Interviewer: What surface of the target does the binder cover?

Designer: A mostly helical patch, mixing hydrophobic and charged side chains, on a methylated-DNA--[protein]-cysteine S-methyltransferase from Planctomycetales. The binder is an antibody Fv. All structures and binding effects here are model predictions, not experimental findings.

Interviewer: The target sequence is: MRQLELQQAVDDYFVTGILDWDLDRLDWQGISPFHRQVLLSCAKIPPGDTQTYGKLAATVGSPLAARAVGGAMANNRWPLVIPCHRVVGSNGKLTGYSGEGGVQTKRKLLDMERKLCKST

The starting antibody is: VH: QVQLVQSGAEVKKPGSSVKVSCKASGGDAPTYVLSWVRQAPGQGLEWMGGIYTVLGYPNYAQKFQGRVTITADESTSTAYMELSSLRSEDTAVYYCARIVALKSKTRKRRSLGLGIWGQGTTVTVSS VL: QSALTQPASVSASPGQSITISCTGTSSDIRYDYYLSWYQQHPGKAPKLLIFDASERPSGVSHRFSGSKSGNTASLTISGLQAEDEADYYCSSSYSALYQVFGTGTKVTVL

A model of the two together, with the target as the first chain:
Amino acid sequence: MRQLELQQAVDDYFVTGILDWDLDRLDWQGISPFHRQVLLSCAKIPPGDTQTYGKLAATVGSPLAARAVGGAMANNRWPLVIPCHRVVGSNGKLTGYSGEGGVQTKRKLLDMERKLCKST
Amino acid sequence: QVQLVQSGAEVKKPGSSVKVSCKASGGDAPTYVLSWVRQAPGQGLEWMGGIYTVLGYPNYAQKFQGRVTITADESTSTAYMELSSLRSEDTAVYYCARIVALKSKTRKRRSLGLGIWGQGTTVTVSS
Amino acid sequence: QSALTQPASVSASPGQSITISCTGTSSDIRYDYYLSWYQQHPGKAPKLLIFDASERPSGVSHRFSGSKSGNTASLTISGLQAEDEADYYCSSSYSALYQVFGTGTKVTVL
């Protein structure tokens, strides 16, 4: 039931650009308070929008921790649900994506979101 | 309005492979979720597989596992289905179809359906 | 891969109503699966006729209605017209990357 429900939410994402999932349903066991804070803040980035590592670090109260934010993104257990592909370098460059397909997948996901969410 | 335009008819010998293309055109419409469905002469519709085109991850019907390859090239808005080790029973019309999200009046979650279909590609396998 | 069971053919005169059944196992048809119906005229691609068991896409006549109960779905065509002569397929899906089609029903308008 939960796994089927998540699969259908992922289906909706690839048709609409929107993935709607309750983050309290994720298994946060073993994730540091800092990583959890960063991942929850990442989850607030809307589809088609981006946030820099430095800005995300400032948002969670640790403005000099951009590298540590990168570590949280690299260890994200729930790609798409927590949209780490929306976190980019300070000049807008796509750097560091641990999901399959690397930087090219990150670009494709952002392009898809912009097309699907802008056309609505 | 999106259209799916497929490649032309093919005549193939047993044991060979065929690769059918499906190009999305018209409107503002990349196709991000696509299925392939075939129909042998006088027979019903048979789902072969589908793909999330951005991820390049297909899922195949068990019957075709090992013989079918579904891929997508986002830069050209084109998806492909390749069927290998062809047999006479693979003679069919092959369709691509786009999954569309449909607003349900009574459900929170959108429903999905094969809302846009290509014109079909006839593949004939004969010796 | 299994197929959903439909009658091979159904016939009726213009103006009458017909109902086409679509039966699967409990693993093929469930309340939380996407159930749809497709109409196919000879030589043409299928067209989405019903989604979510009972809803019509824009442009589909209200003469077409659908329902689902247990492991059986039904398509009803009321006020049968000559252009309704076609093949009809149900389909069930738990995911965008999975479909199972019914065996198909040929509707003949007498």

Designer: Numbering is sequential along each chain. Antibody residues carry HC or LC, for heavy or light chain; unprefixed residues are the target's. Each mutant is compared with the working design, the best so far.

Interviewer: Is combining HC P30N, HC Y52F, LC Y34W and LC S95K bad news for binding?

Designer: Yes, very bad news in the prediction. Originally, HC Pro30 rests against Lys115, HC Tyr52 hydrogen-bonds to Gln7 and Asp11, LC Tyr34 meets Gln8, and LC Ser95 grazes Gln7 and Asp11. Phenylalanine lacks tyrosine's hydrogen-bonding hydroxyl, but the mutant cannot be placed reliably, so the cause is unclear.

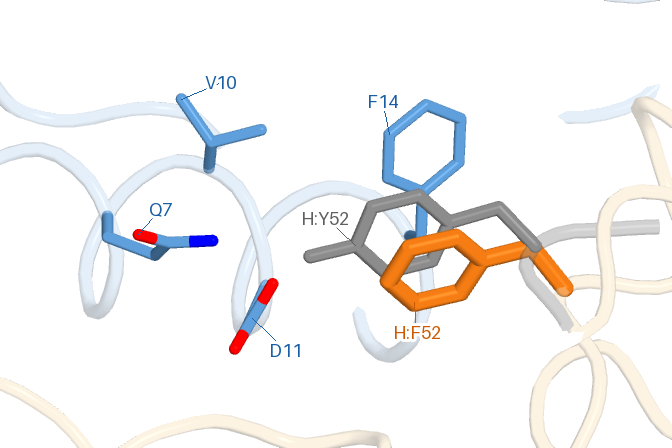
HC Y52F beside Gln7, Val10, Asp11 and Phe14, with the old side chain gray, the new one orange and target residues blue. Only one of the repeated predictions is pictured each time, with dashes for its possible hydrogen bonds; the text goes by what most predictions agree on, which may be fewer bonds.

Interviewer: Are HC D28Y and HC Y32H tolerated without loss of affinity?

Designer: No, predicted affinity is lost. HC Tyr28 reaches Lys115, where the aspartate had no stable contact. HC His32 keeps Met112 and adds a backbone hydrogen bond with Phe14, but gives up Leu116. The smaller, more polar ring may cover this hydrophobic spot less well, though either change could be responsible.

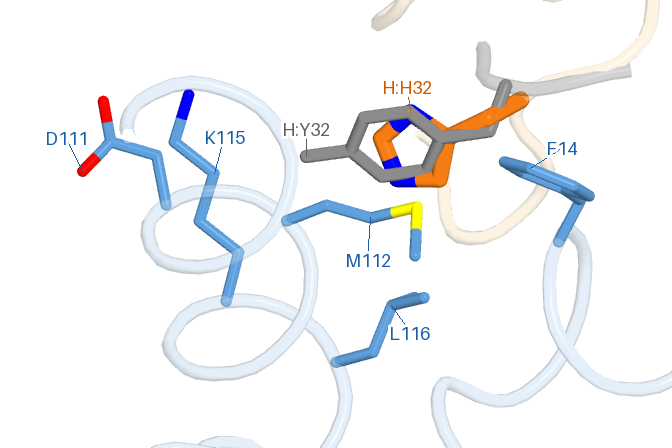
HC Y32H with Phe14, Met112, Lys115 and Leu116.

Interviewer: Is HC Y52N deleterious to binding?

Designer: No, it is predicted to be neutral, and the starting design stays. Asparagine retains contact with Phe14 but loses Val10 and the hydrogen bonds to Gln7 and Asp11. Those bonds may be worth little, or new contacts elsewhere, such as HC Val54 against Phe14, may compensate.

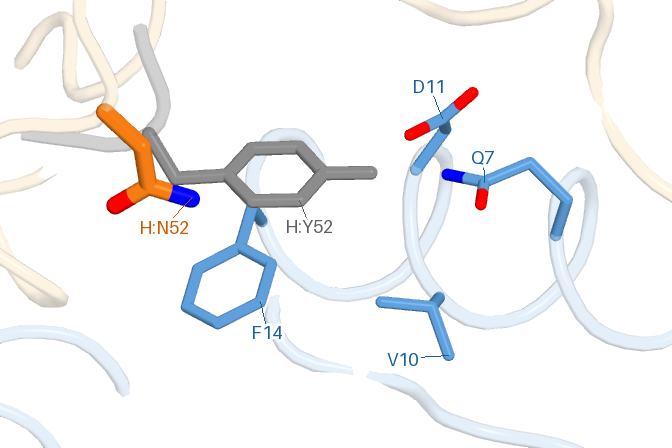
HC Y52N with Gln7, Val10, Asp11 and Phe14.

Interviewer: How would you describe the impact of HC L112I with LC Y94P?

Designer: Positive, by the prediction, so this becomes the working design. HC residue 112 only skims the target before and after. LC Pro94 loses the tyrosine's contact with Leu4 but keeps the backbone hydrogen bond to Gln8, perhaps while stiffening the loop. Elsewhere, HC Glu74 gains a salt bridge with Arg107. Neither change can be credited alone.

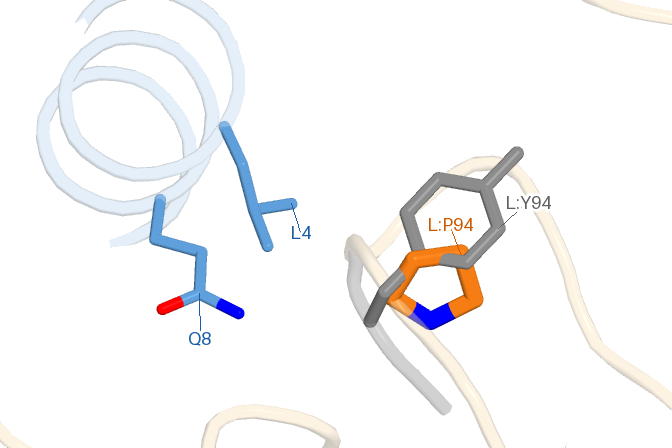
LC Y94P with Leu4 and Gln8.

Interviewer: Do HC L55Y, HC I112F and LC D32S together reduce affinity?

Designer: Yes, they reduce the computed affinity. HC Tyr55 extends beyond the leucine's Phe14 contact to Leu80, Thr105 and Leu109, while HC Phe112 remains marginal. However, LC Ser32 loses the backbone hydrogen bond to Gln8, and the Arg107 salt bridge disappears. The extra packing apparently does not offset the costs.

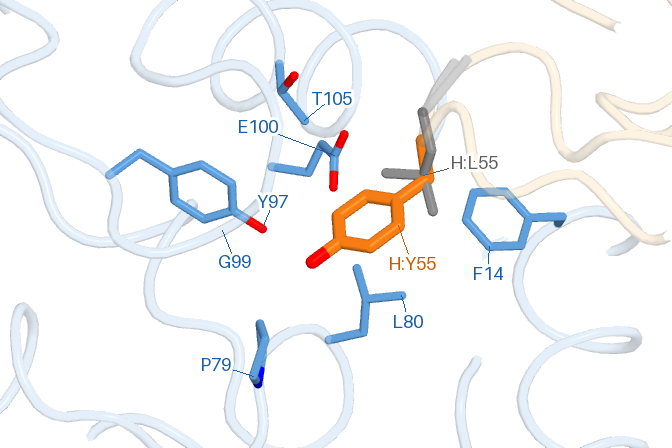
HC L55Y with Phe14, Leu80 and Thr105 among the surrounding residues.

Interviewer: Would you keep or drop the mutant with LC D32M and LC P94F?

Designer: Drop it; modelled binding suffers. LC Met32 makes no lasting contact, and LC Phe94 leans on Leu4. Each position loses its backbone hydrogen bond to Gln8, which suggests that these side chains influence how the loops sit. The Arg107 salt bridge also goes.

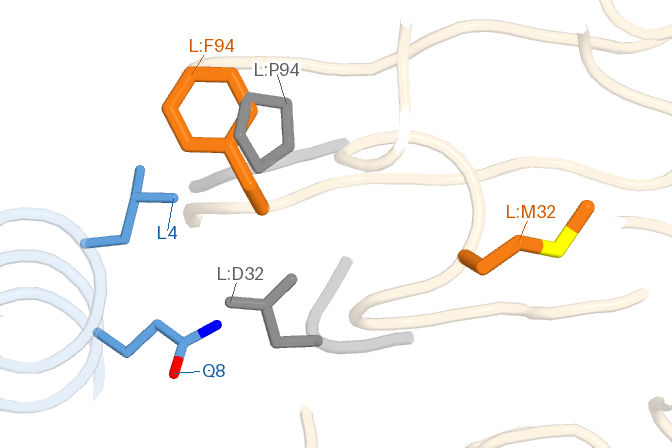
LC P94F and LC D32M with Leu4 and Gln8.

Interviewer: Is the set HC P30Y, HC Y32M, HC I112N and LC Y34S bad news?

Designer: Yes, predicted binding is far worse. The changes replace residues lying against Lys115, Met112, Leu116 and Gln8, and put a polar asparagine where isoleucine brushes Val15. Disturbing so much at once may be the trouble, but there is no dependable bound structure to explain it.

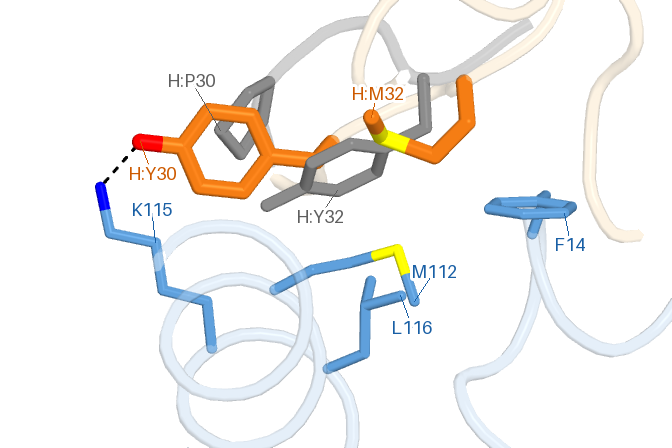
HC Y32M and HC P30Y with Phe14, Met112, Lys115 and Leu116.

Interviewer: Are HC P30D, HC Y52I and HC Y57K tolerated?

Designer: Yes, and predicted affinity even improves, so all are carried forward. HC Asp30 adds a salt bridge to the proline's contact with Lys115. HC Ile52 lies against Asp11 and Phe14 without the tyrosine's hydrogen bonds. HC Lys57 gives up the hydrogen bond to Glu100 and only grazes Gln7. The antibody shifts, and HC Asp28 also pairs with Lys115. Better charge matching may help, though no change is isolated.

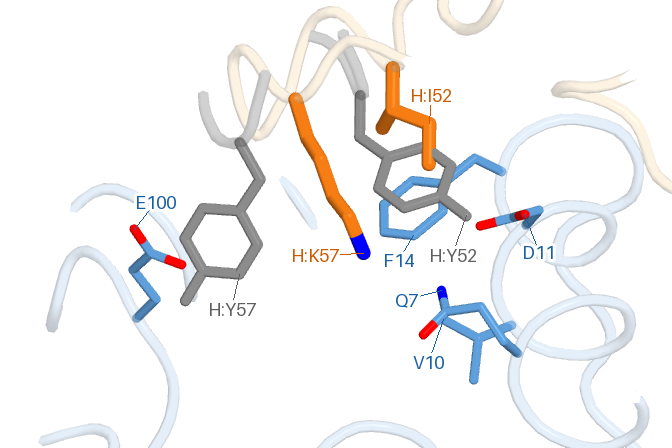
HC Y52I and HC Y57K with Gln7, Asp11, Phe14 and Glu100.

Interviewer: Is HC V54I deleterious?

Designer: No, it is predicted to be advantageous, and it joins the working design. After that shift, the valine touches Phe14 and Lys108 but no longer Met112. Isoleucine, one carbon larger, reaches Met112 again, probably filling a small hydrophobic gap. Here the gain belongs to a single change.

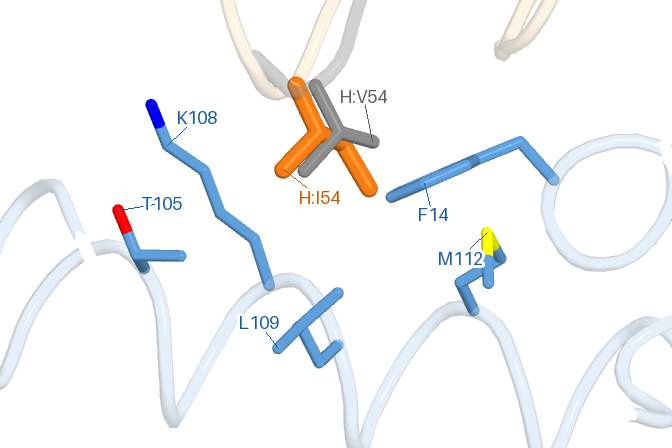
HC V54I with Phe14, Lys108, Leu109 and Met112.

Interviewer: What is the impact of LC D28Q?

Designer: Most likely negligible, going by the prediction, and it is not adopted. Neither aspartate nor glutamine holds a contact with the target, so removing the charge presumably has little to act on.

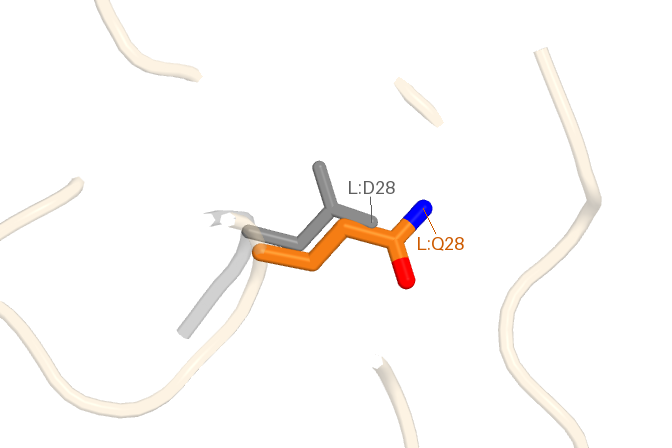
LC D28Q, with no target residue near enough to be drawn.

Interviewer: Does LC P94N reduce affinity?

Designer: No, computed affinity stays about where it is. The proline by now only brushes Gln8, and asparagine sits more fully against it, with no evident benefit. LC Pro94 stays.

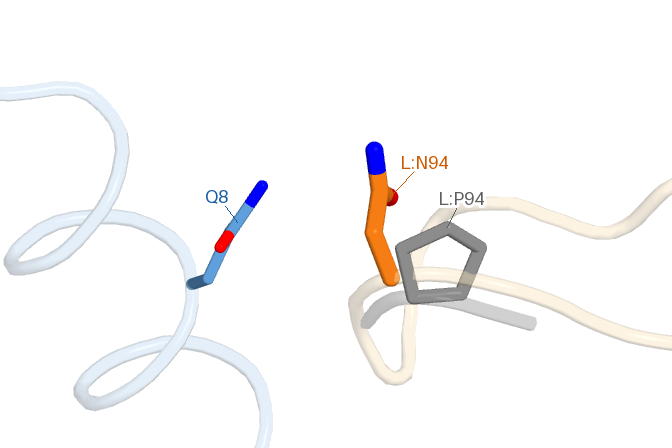
LC P94N with Gln8.

Interviewer: Would you keep or drop HC I52K, HC R110P, LC Y98N and LC Q99S together?

Designer: Keep them; predicted binding improves, making this the working design. HC Lys52 preserves the packing against Asp11 and Phe14 and adds a salt bridge to Asp11. A hydrocarbon stem with a positive tip plausibly suits that pair. HC Pro110 trades the arginine's salt bridge with Asp12 for contact with Thr16, while the light-chain positions stay off the target. HC Lys57 also pairs with Glu100, so the credit cannot be assigned.

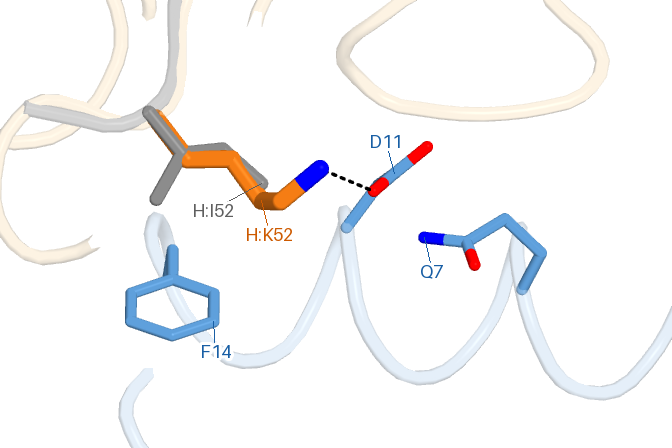
HC I52K with Gln7, Asp11 and Phe14.

Interviewer: Are HC Y32W, HC V33T and LC L97I bad news for binding?

Designer: Yes, the predicted loss is large. HC Tyr32 covers Met112, Lys115 and Leu116, whereas tryptophan keeps only Met112. HC Thr33 holds Val15 but loses the valine's contact with Phe14, and LC residue 97 touches Asp11 either way. The bulkier ring may fit poorly, and threonine's hydroxyl may be unwelcome among hydrophobic neighbors.

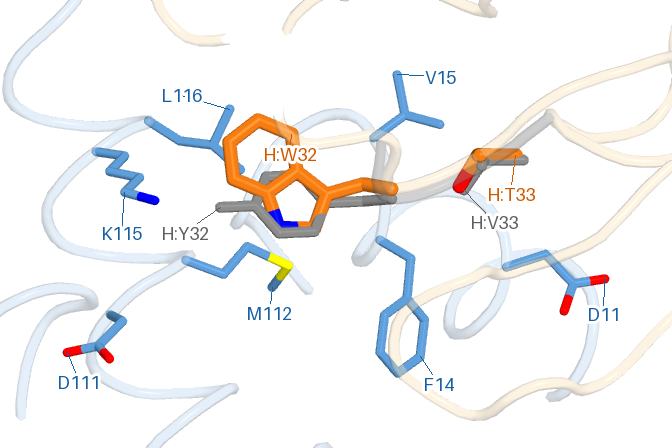
HC Y32W and HC V33T with Phe14, Val15, Met112, Lys115 and Leu116.

Interviewer: Is HC D30I tolerated without loss of affinity?

Designer: Yes, with predicted affinity about unchanged, so HC Asp30 stays. Isoleucine loses the salt bridge and scarcely reaches Lys115. That bridge seems dispensable, perhaps because HC Asp28 pairs with the same lysine.

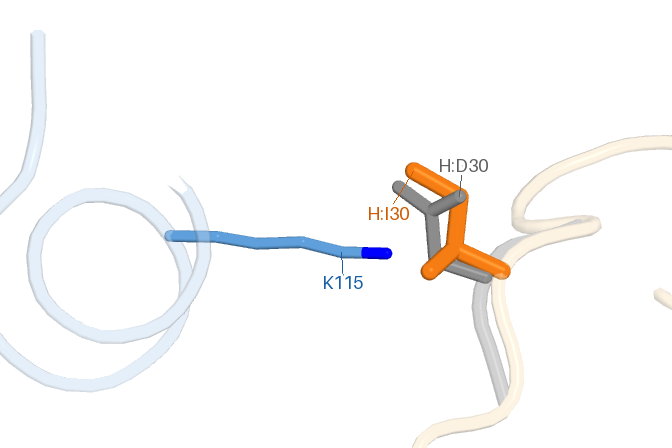
HC D30I with Lys115.

Interviewer: Is combining HC Y32W, HC L55A, HC I112V and LC N98Q deleterious?

Designer: Yes, severely so in the prediction. HC Trp32 loses hold of Met112, Lys115 and Leu116, and the short HC Ala55 no longer reaches Phe14. HC Val112 keeps Val15 and LC Gln98 gains a hydrogen bond to Gln8, but the Glu100 salt bridge goes. Lost hydrophobic packing is a likely cause. Tryptophan is again a suspect, though it never appears alone.

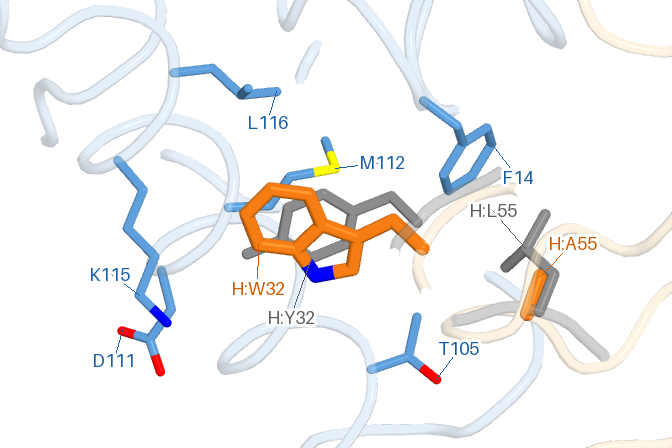
HC Y32W and HC L55A with Phe14, Met112, Lys115 and Leu116.

Interviewer: Which design comes out best overall?

Designer: The one carrying HC P30D, Y52K, V54I, Y57K, R110P and L112I, with LC Y94P, Y98N and Q99S. It is predicted to bind far better than the start, with a confidently modelled interface.

Its sequence is: VH: QVQLVQSGAEVKKPGSSVKVSCKASGGDADTYVLSWVRQAPGQGLEWMGGIKTILGKPNYAQKFQGRVTITADESTSTAYMELSSLRSEDTAVYYCARIVALKSKTRKRPSIGLGIWGQGTTVTVSS VL: QSALTQPASVSASPGQSITISCTGTSSDIRYDYYLSWYQQHPGKAPKLLIFDASERPSGVSHRFSGSKSGNTASLTISGLQAEDEADYYCSSSPSALNSVFGTGTKVTVL

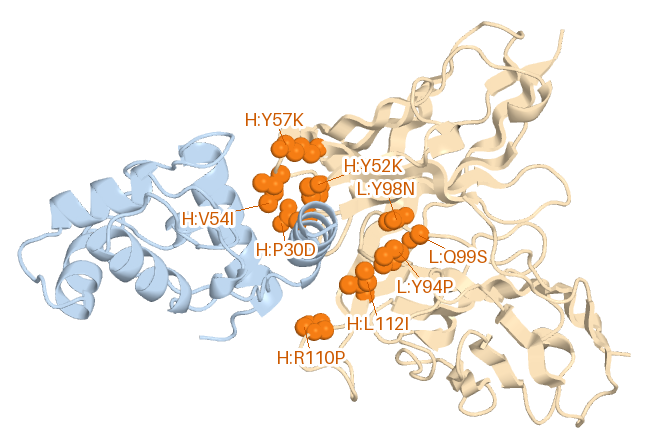
The whole final complex, with the target pale blue, the binder pale orange and side chains that differ from the start as orange spheres.

Interviewer: What does this target want from a binder?

Designer: The predictions favor close hydrophobic cover of Phe14, Val15, Met112 and Leu116. Aliphatic side chains at HC 33, 54 and 55 surround Phe14, with isoleucine preferred to valine at HC 54. HC Ile99, HC Ala101 and HC Ile112 cover Val15, and HC Tyr32 spans Met112 and Leu116.

Around that center they favor complementary charges: lysines at HC 52 and 57 for Asp11 and Glu100, glutamate at HC 74 for Lys108, and an aspartate near Lys115. HC 30 and LC 28 each tolerate the substitution tried alone, and LC 94 accepts proline or asparagine.

They argue against replacing HC Tyr32, making HC 33 polar, shrinking or enlarging HC Leu55, or changing LC Asp32 or LC Tyr34. Each of those warnings comes from mutants with several changes, so it marks a risk without establishing a cause.